Researcher: How can a small helical binder cover a patch of aromatic and aliphatic side chains when acidic loops lie right beside it? That is the problem this DUF4879 domain-containing protein from Bacillales poses.

Target: MSTFGPAPPLSFLSVYAAYSEKHPDFEYFDEFQFRSAADHGGAYMHVVTAEIGYGHLRQATMEGTRLQSIHSQHIDLTGDNIIDGWFYWWDASGFEEGQFQFQNRSTNHPWNLMSDFIFIQ

Starting binder: SSELIRRYFRFTRKLSEGYEALDDDDLEEAVRLLEEAEEIAEEGLEAHQEFVSEELEPLRERLARR

Predicted complex (target, then binder):
Amino acid sequence: MSTFGPAPPLSFLSVYAAYSEKHPDFEYFDEFQFRSAADHGGAYMHVVTAEIGYGHLRQATMEGTRLQSIHSQHIDLTGDNIIDGWFYWWDASGFEEGQFQFQNRSTNHPWNLMSDFIFIQ
Amino acid sequence: SSELIRRYFRFTRKLSEGYEALDDDDLEEAVRLLEEAEEIAEEGLEAHQEFVSEELEPLRERLARR
Repeated sequence: MSTFGPAPPLSFLSVYAAYSEKHPDFEYFDEFQFRSAADHGGAYMHVVTAEIGYGHLRQATMEGTRLQSIHSQHIDLTGDNIIDGWFYWWDASGFEEGQFQFQNRSTNHPWNLMSDFIFIQ
Repeated sequence: SSELIRRYFRFTRKLSEGYEALDDDDLEEAVRLLEEAEEIAEEGLEAHQEFVSEELEPLRERLARR
């Protein structure tokens, strides 16, 4: 059992990184960054999102097209074996560029919605 | 808490960069990056700091043998 009491709401959510055939190492994104610094695209493109807290309606889109999650990893902030959040990988293959948008809604009170976006060039 | 979250993501980024360097067989750069991750993890992230310290031991040995 990894949880005690109600699951905490979302308290952090961001577009964390992206990589693609044209830029195969991760490009990490800074707070308040609206556009990727690197040129992306090619045979594959993946966008990584990060969230702290528990949500259940996560949705990622590229140019309004809903994307599928292809991988995830737990976040354990302090190493106490309690899952605090997740990284998600989103498959944006087939796009050379576009507006990436991500949102999620908390599973518990106060049911807050969090969102972030970036233009990936 | 917000500061802890931001420091966690700085740590994770540096750790990932270190493993990317290791994948490129750049042992000197990998050790340097992991040592930076170890420093970021000093306050509030002690379990992660311990992990990196343990990962560094064999890498430092490999570097010393070159």

Modeller: The structures are predicted, and every binding verdict is computed from their interfaces rather than measured. Each variant mutates the parent, meaning the best binder so far.

Researcher: Binder Ile5 rests against target Phe12, Ile52 and Leu77, and Tyr8 against target Ile75 and Leu77. What does I5T/Y8F do to affinity?

Modeller: It sharply lowers predicted affinity. No reliable pose emerges, so contacts cannot explain the loss.

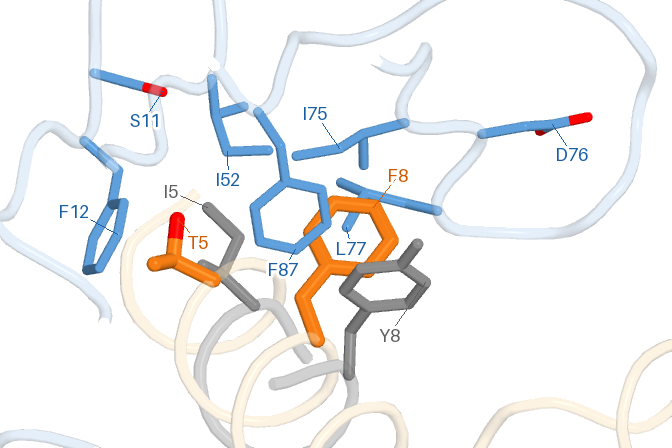
I5T/Y8F overlaid on the parent's pose near target Phe12, Ile75 and Leu77, with old side chains gray, new ones orange and target residues blue. Each close-up shows one of several predicted models, with close polar atoms joined by dashes; only those that persist from model to model count as bonds in the text.

Researcher: Leu4 grazes target Thr78, while Phe9 nestles among target Phe12, Tyr16, Ala50, Ile52, Ile75 and Phe87. True or false: L4H/F9D would favor binding.

Modeller: False; predicted binding is far weaker, with no settled pose. Burying a carboxylate in that hydrophobic pocket is probably costly.

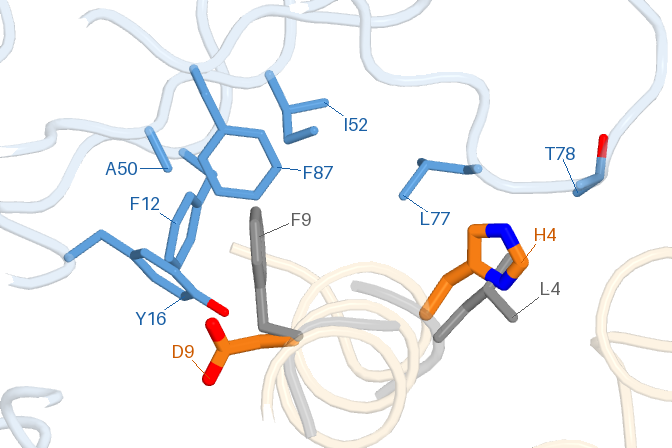
L4H/F9D overlaid on the parent's pose near target Phe12, Tyr16 and Thr78.

Researcher: Glu20 lies near the like-charged target Asp25, and Leu45 brushes target Leu77. Should F9H/E20R/L45V bind worse than the parent?

Modeller: Yes, it is expected to bind much worse. Its placement is uncertain, but polar histidine may be a poor substitute in the pocket.

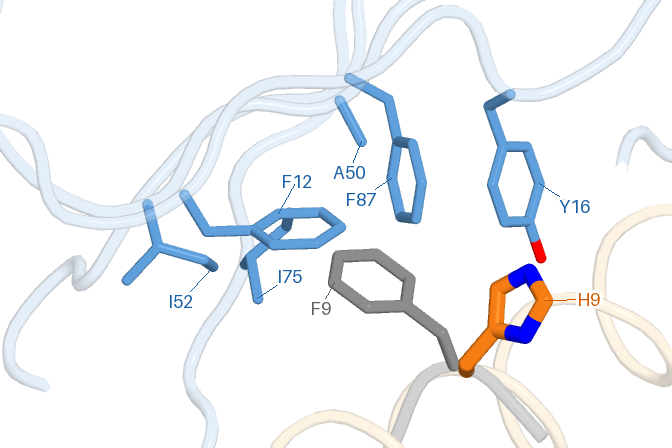
F9H beside target Phe12, Tyr16 and Phe87.

Researcher: Arg13 touches target Tyr28, hydrogen-bonds to the Phe29 backbone and forms a salt bridge with Asp30. If R13Y/E20Q goes in, what happens?

Modeller: Predicted binding falls steeply, leaving no dependable pose. Tyrosine cannot keep the salt bridge, which may contribute.

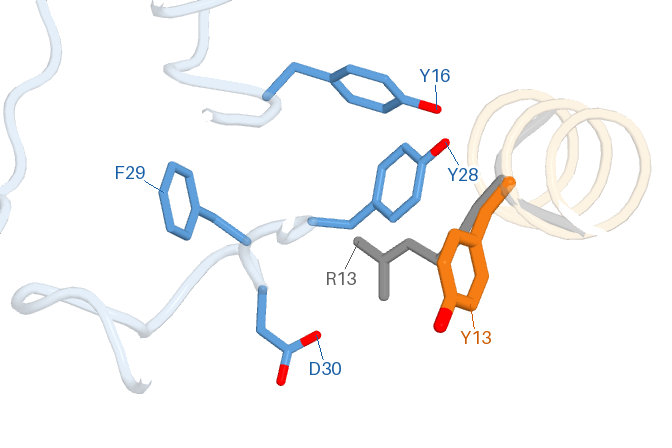
R13Y beside target Tyr28, Phe29 and Asp30.

Researcher: Ser16 just reaches target Tyr28, and Tyr8 covers target Ile75 and Leu77. What does Y8V/S16Q do?

Modeller: It greatly reduces modelled affinity. The pose is unresolved, though valine may be too short to replace the ring.

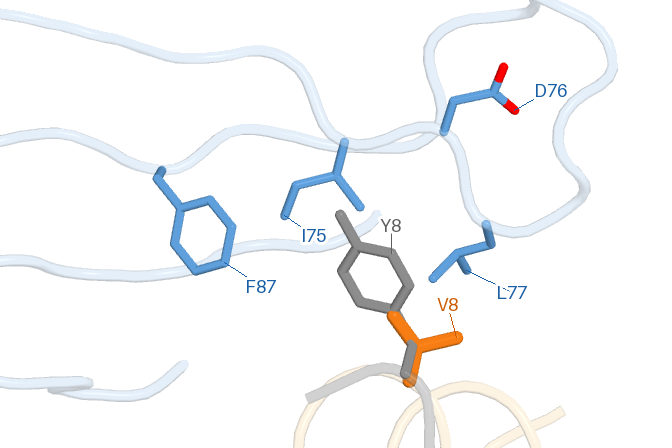
Y8V beside target Ile75 and Leu77.

Researcher: Thr12 leans on target Phe87. True or false: changing it along with Leu4 and Arg13, in L4A/T12V/R13H, would favor binding.

Modeller: False; predicted binding is far poorer. None of the new residues holds a steady contact, and Ile5 leaves target Leu77. Losing arginine's reach and charge is a plausible cause.

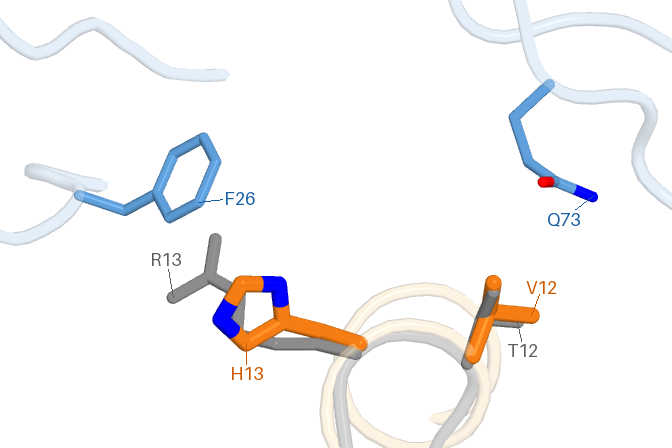
T12V/R13H near target Phe26 and Gln73, with the parent overlaid on the new pose.

Researcher: Binder Asp24 has no steady partner, and Ala47 sits against target Gly79. Should D24R/A47V bind worse?

Modeller: No, it is predicted to bind better and becomes the parent. Arg24 pairs with target Asp25, and Val47 stays against Gly79. Thr12 gains a hydrogen bond to target Tyr16, although Ile5 loses target Leu77. Complementary charge and fuller packing could each help.

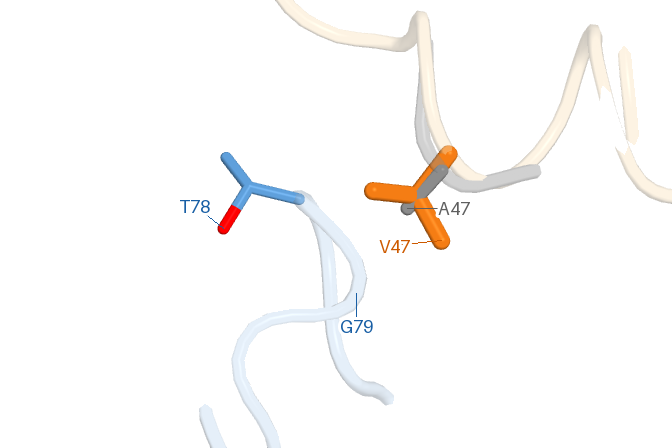
A47V beside target Thr78 and Gly79.

Researcher: In this parent, Arg6 forms a salt bridge with target Glu31. What happens with L4P/R6A/V47H?

Modeller: Computed binding drops greatly, without a trustworthy pose. Proline may distort the first helix, alanine removes the charge, and histidine may crowd target Gly79.

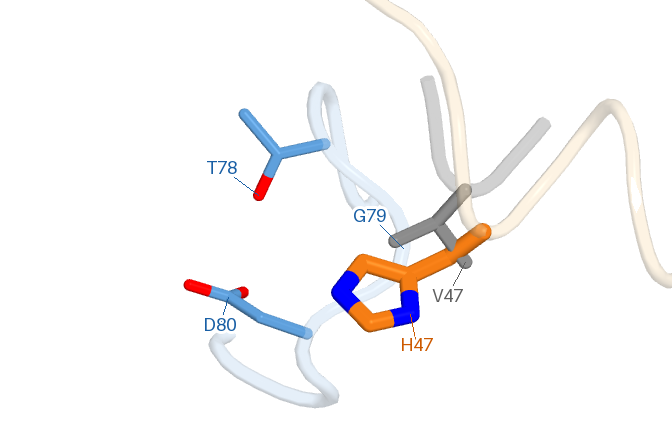
V47H beside target Thr78, Gly79 and Asp80.

Researcher: R6K/Y8L/F9W changes that salt-bridging residue and both rings on the hydrophobic patch. What does it do to affinity?

Modeller: Predicted affinity is much lower. There is no clear pose, but tryptophan may be too bulky for the pocket.

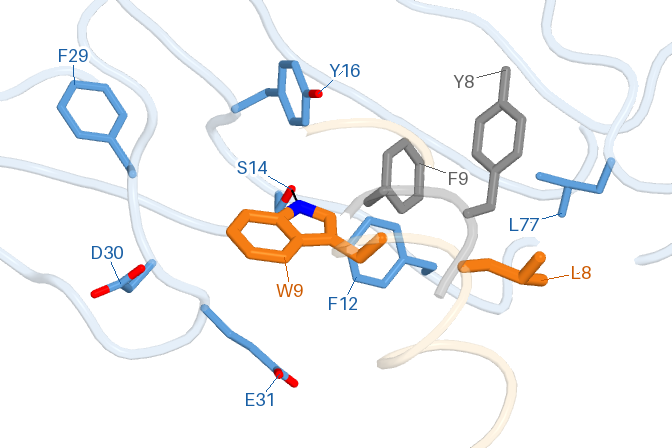
Y8L/F9W near target Phe12, Tyr16 and Leu77.

Researcher: Glu20 now touches target Asp25 and hydrogen-bonds to the Phe26 backbone. True or false: F9A/E20K/L45F would favor binding.

Modeller: False; binding is expected to suffer badly. The binder finds no convincing position, perhaps because alanine leaves the pocket empty.

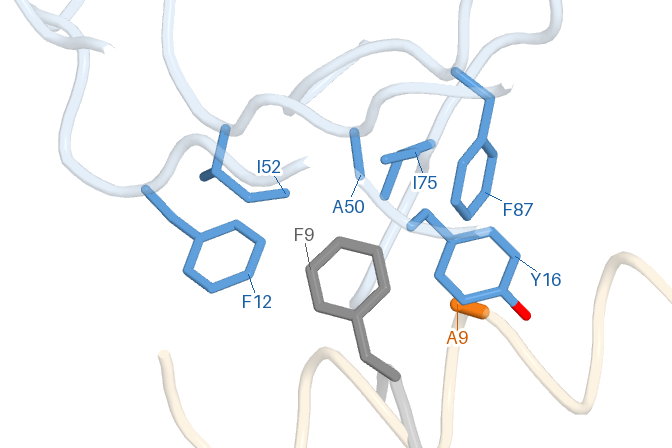
F9A beside target Phe12, Ile52 and Phe87.

Researcher: Glu17 lies against target Tyr28. Should L4Y/F9W/E17Q bind worse than the parent?

Modeller: Yes, far worse in the prediction, and the pose is uncertain. Tryptophan is again suspect, though again it comes with other mutations.

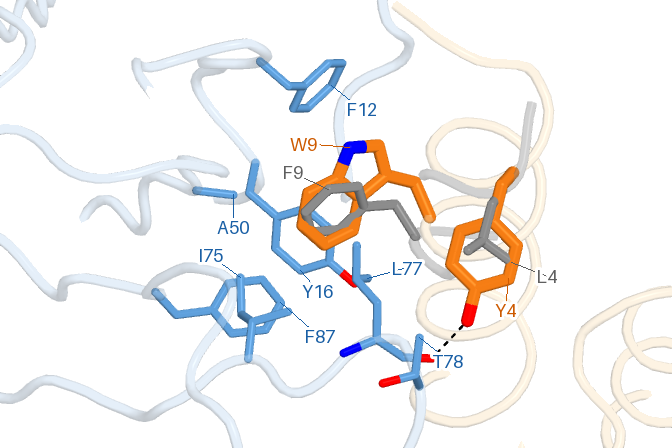
L4Y/F9W near target Tyr16, Thr78 and Phe87.

Researcher: Suppose L4Y/Y8E/F9V replaces the residues facing target Thr78, Leu77 and the pocket. What happens?

Modeller: Modelled binding decreases sharply, with no reliable pose. Glutamate probably suits the nonpolar surface poorly, and valine may underfill the pocket.

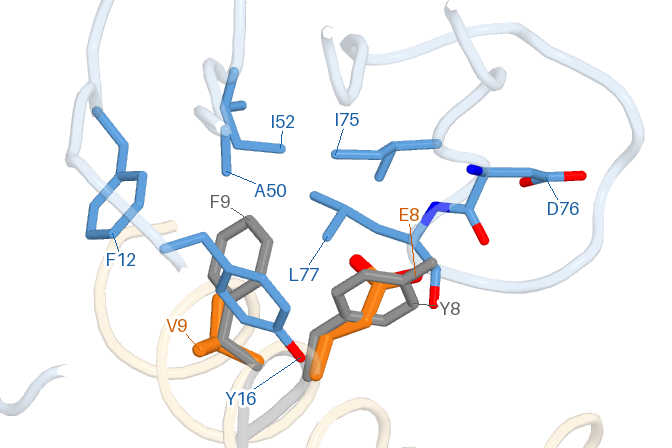
Y8E/F9V overlaid on the parent's pose near target Phe12, Ile75 and Leu77.

Researcher: Ile5 now contacts target Phe12 and Ile52, Tyr8 target Ile75 and Leu77, and Ser16 target Tyr28. What does I5T/Y8F/S16G do?

Modeller: It raises predicted affinity, and all three mutations carry forward. Thr5 keeps target Phe12, Phe8 retains the tyrosine's partners, and Gly16 only skims target Tyr28. I5T/Y8F fared badly earlier, so context seems to matter: glycine may let the helix settle differently, or D24R/A47V may support the pair. The contacts don't settle which.

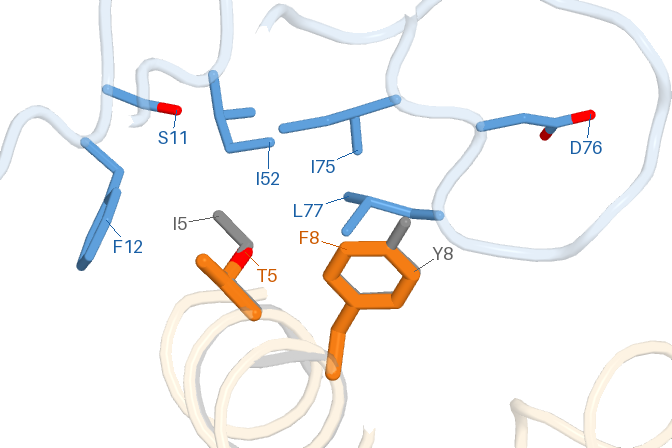
I5T/Y8F beside target Phe12, Ile75 and Leu77.

Researcher: Glu20 still sits by target Asp25, while binder Glu54 has no lasting contact. True or false: E20N/E54A would favor binding.

Modeller: False; predicted binding is about the same, so the parent stays. Asn20 keeps the bond to the target Phe26 backbone without the like charge. Thr12 gains a backbone hydrogen bond to target Tyr16 but leaves Phe87. Relieving the repulsion apparently offers little here.

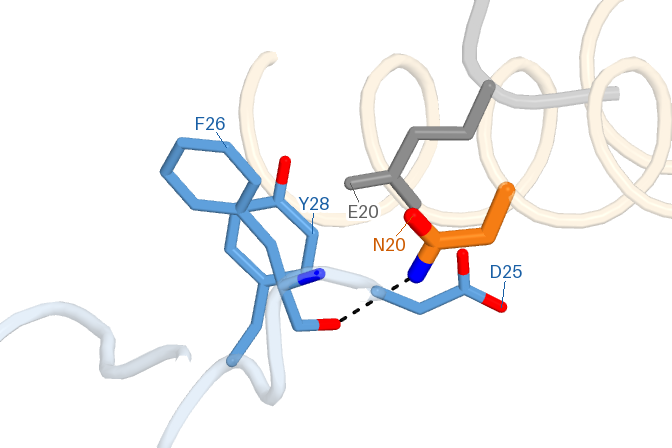
E20N beside target Asp25 and Phe26.

Researcher: The parent's Thr12 contacts target Tyr16 and Phe87, and its Glu17 and Glu20 line the target's acidic loop. Should T12R/E17V/E20D bind worse?

Modeller: Yes, it is predicted to bind worse. Arg12 keeps target Phe87 and hydrogen-bonds to Gln73, and Val17 keeps target Tyr28. However, the shorter Asp20 loses the backbone bond, and Arg13 loses its salt bridge to target Asp30. Those losses may outweigh the gain.

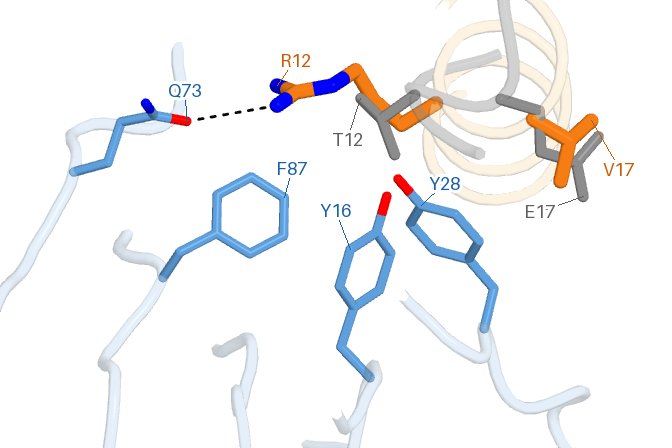
T12R/E17V near target Tyr28, Gln73 and Phe87.

Researcher: Glu20 and Arg24 both meet target Asp25, and Val47 meets target Gly79. What happens with E20V/R24H/V47D?

Modeller: Predicted binding falls a long way, and no pose is dependable. Valine's side chain cannot hydrogen-bond, histidine is mostly uncharged, and aspartate brings negative charge toward an acidic loop; any could contribute.

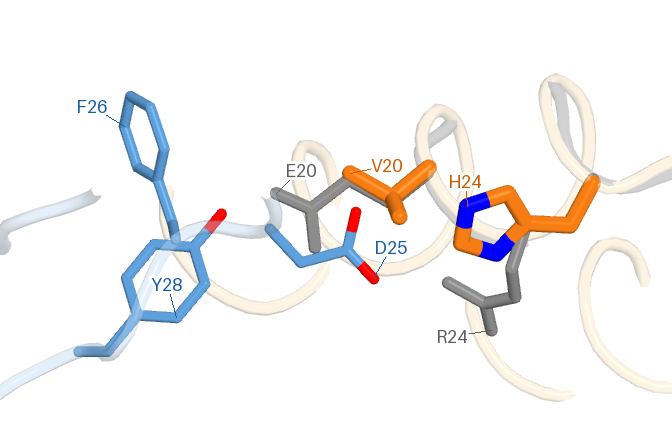
E20V/R24H overlaid on the parent's pose near target Asp25 and Phe26.

Researcher: Glu17 rests on target Tyr28, Glu20 reaches target Asp25 and Phe26, and binder Asp23 has no steady contact. What does E17R/E20N/D23N do?

Modeller: It raises computed affinity and becomes the parent. Arg17 lies against target Tyr28, hydrogen-bonds to its backbone and pairs with Asp30. Asn20 keeps the glutamate's partners and Asn23 brushes target Asp25, while Arg24 loses its salt bridge and Thr12 leaves target Phe87. Since E20N/E54A changed little, Arg17 is the likeliest contributor, though no variant isolates it.

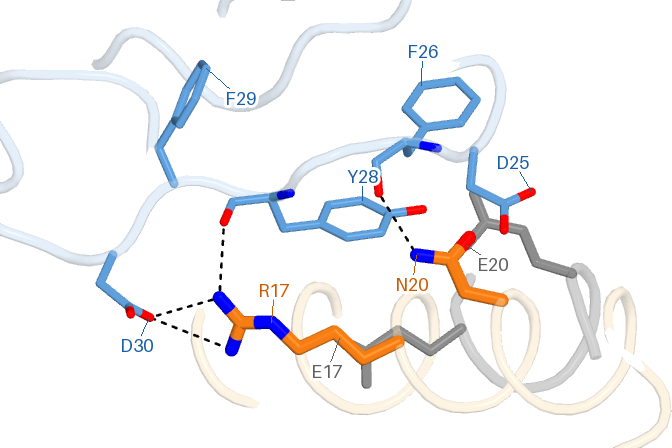
E17R/E20N near target Phe26, Tyr28 and Asp30.

Researcher: Arg13 now touches target Tyr16 and Tyr28 and pairs with Asp30, while Leu45 grazes target Leu77. True or false: R13E/L45I would favor binding.

Modeller: False; predicted binding is far weaker. Glu13 still reaches target Tyr28, and Ile45 makes only light contact. Arg6 and Arg17 lose their salt bridges, although Arg24 regains its own and Leu4 and Phe8 add packing. Reversing the charge beside target Asp30 probably unsettles this network.

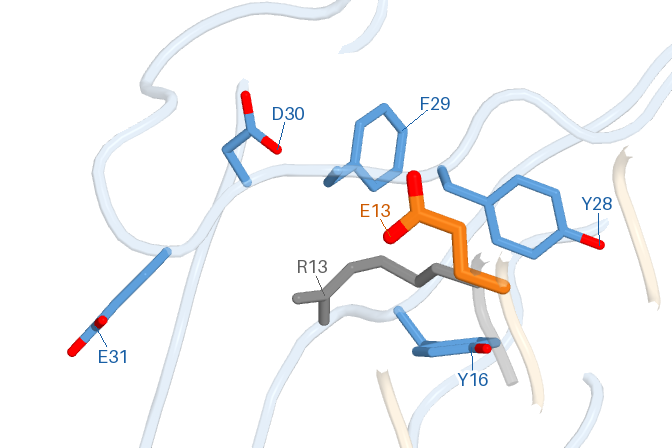
R13E beside target Tyr28, Asp30 and Glu31.

Researcher: Which design comes out best overall?

Modeller: The one combining D24R/A47V, I5T/Y8F/S16G and E17R/E20N/D23N. It has a confidently modelled interface and is predicted to bind far better than the start.

Final binder: SSELTRRFFRFTRKLGRGYNALNRDDLEEAVRLLEEAEEIAEEGLEVHQEFVSEELEPLRERLARR

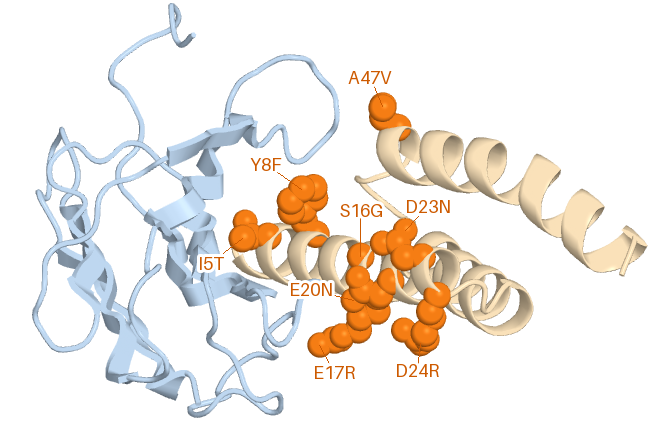
The final complex, with the target pale blue, the binder pale orange and side chains that differ from the start as orange spheres.

Researcher: What does this target want from a binder?

Modeller: The predictions favor a helix with aromatic rings facing the hydrophobic patch and arginines facing the acidic loop. Binder Phe9 fills the pocket, Phe8 covers target Ile75 and Leu77, and Thr5 touches target Phe12. Arg13 and Arg17 lie against target Tyr28 and pair with Asp30, while Arg6 pairs with target Glu31.

Polar side chains supply hydrogen bonds: Thr12 to target Tyr16, Asn20 to the target Phe26 backbone, and His48, on the third helix, to the backbone of target Asp76 and Leu77. Beside it, a compact nonpolar Val47 suits target Gly79.

The predictions disfavor replacing Phe9, removing the ring at binder position 8, giving up Arg13, or putting histidine or aspartate at position 47. Because the mutations always come in groups, each of these preferences remains an inference.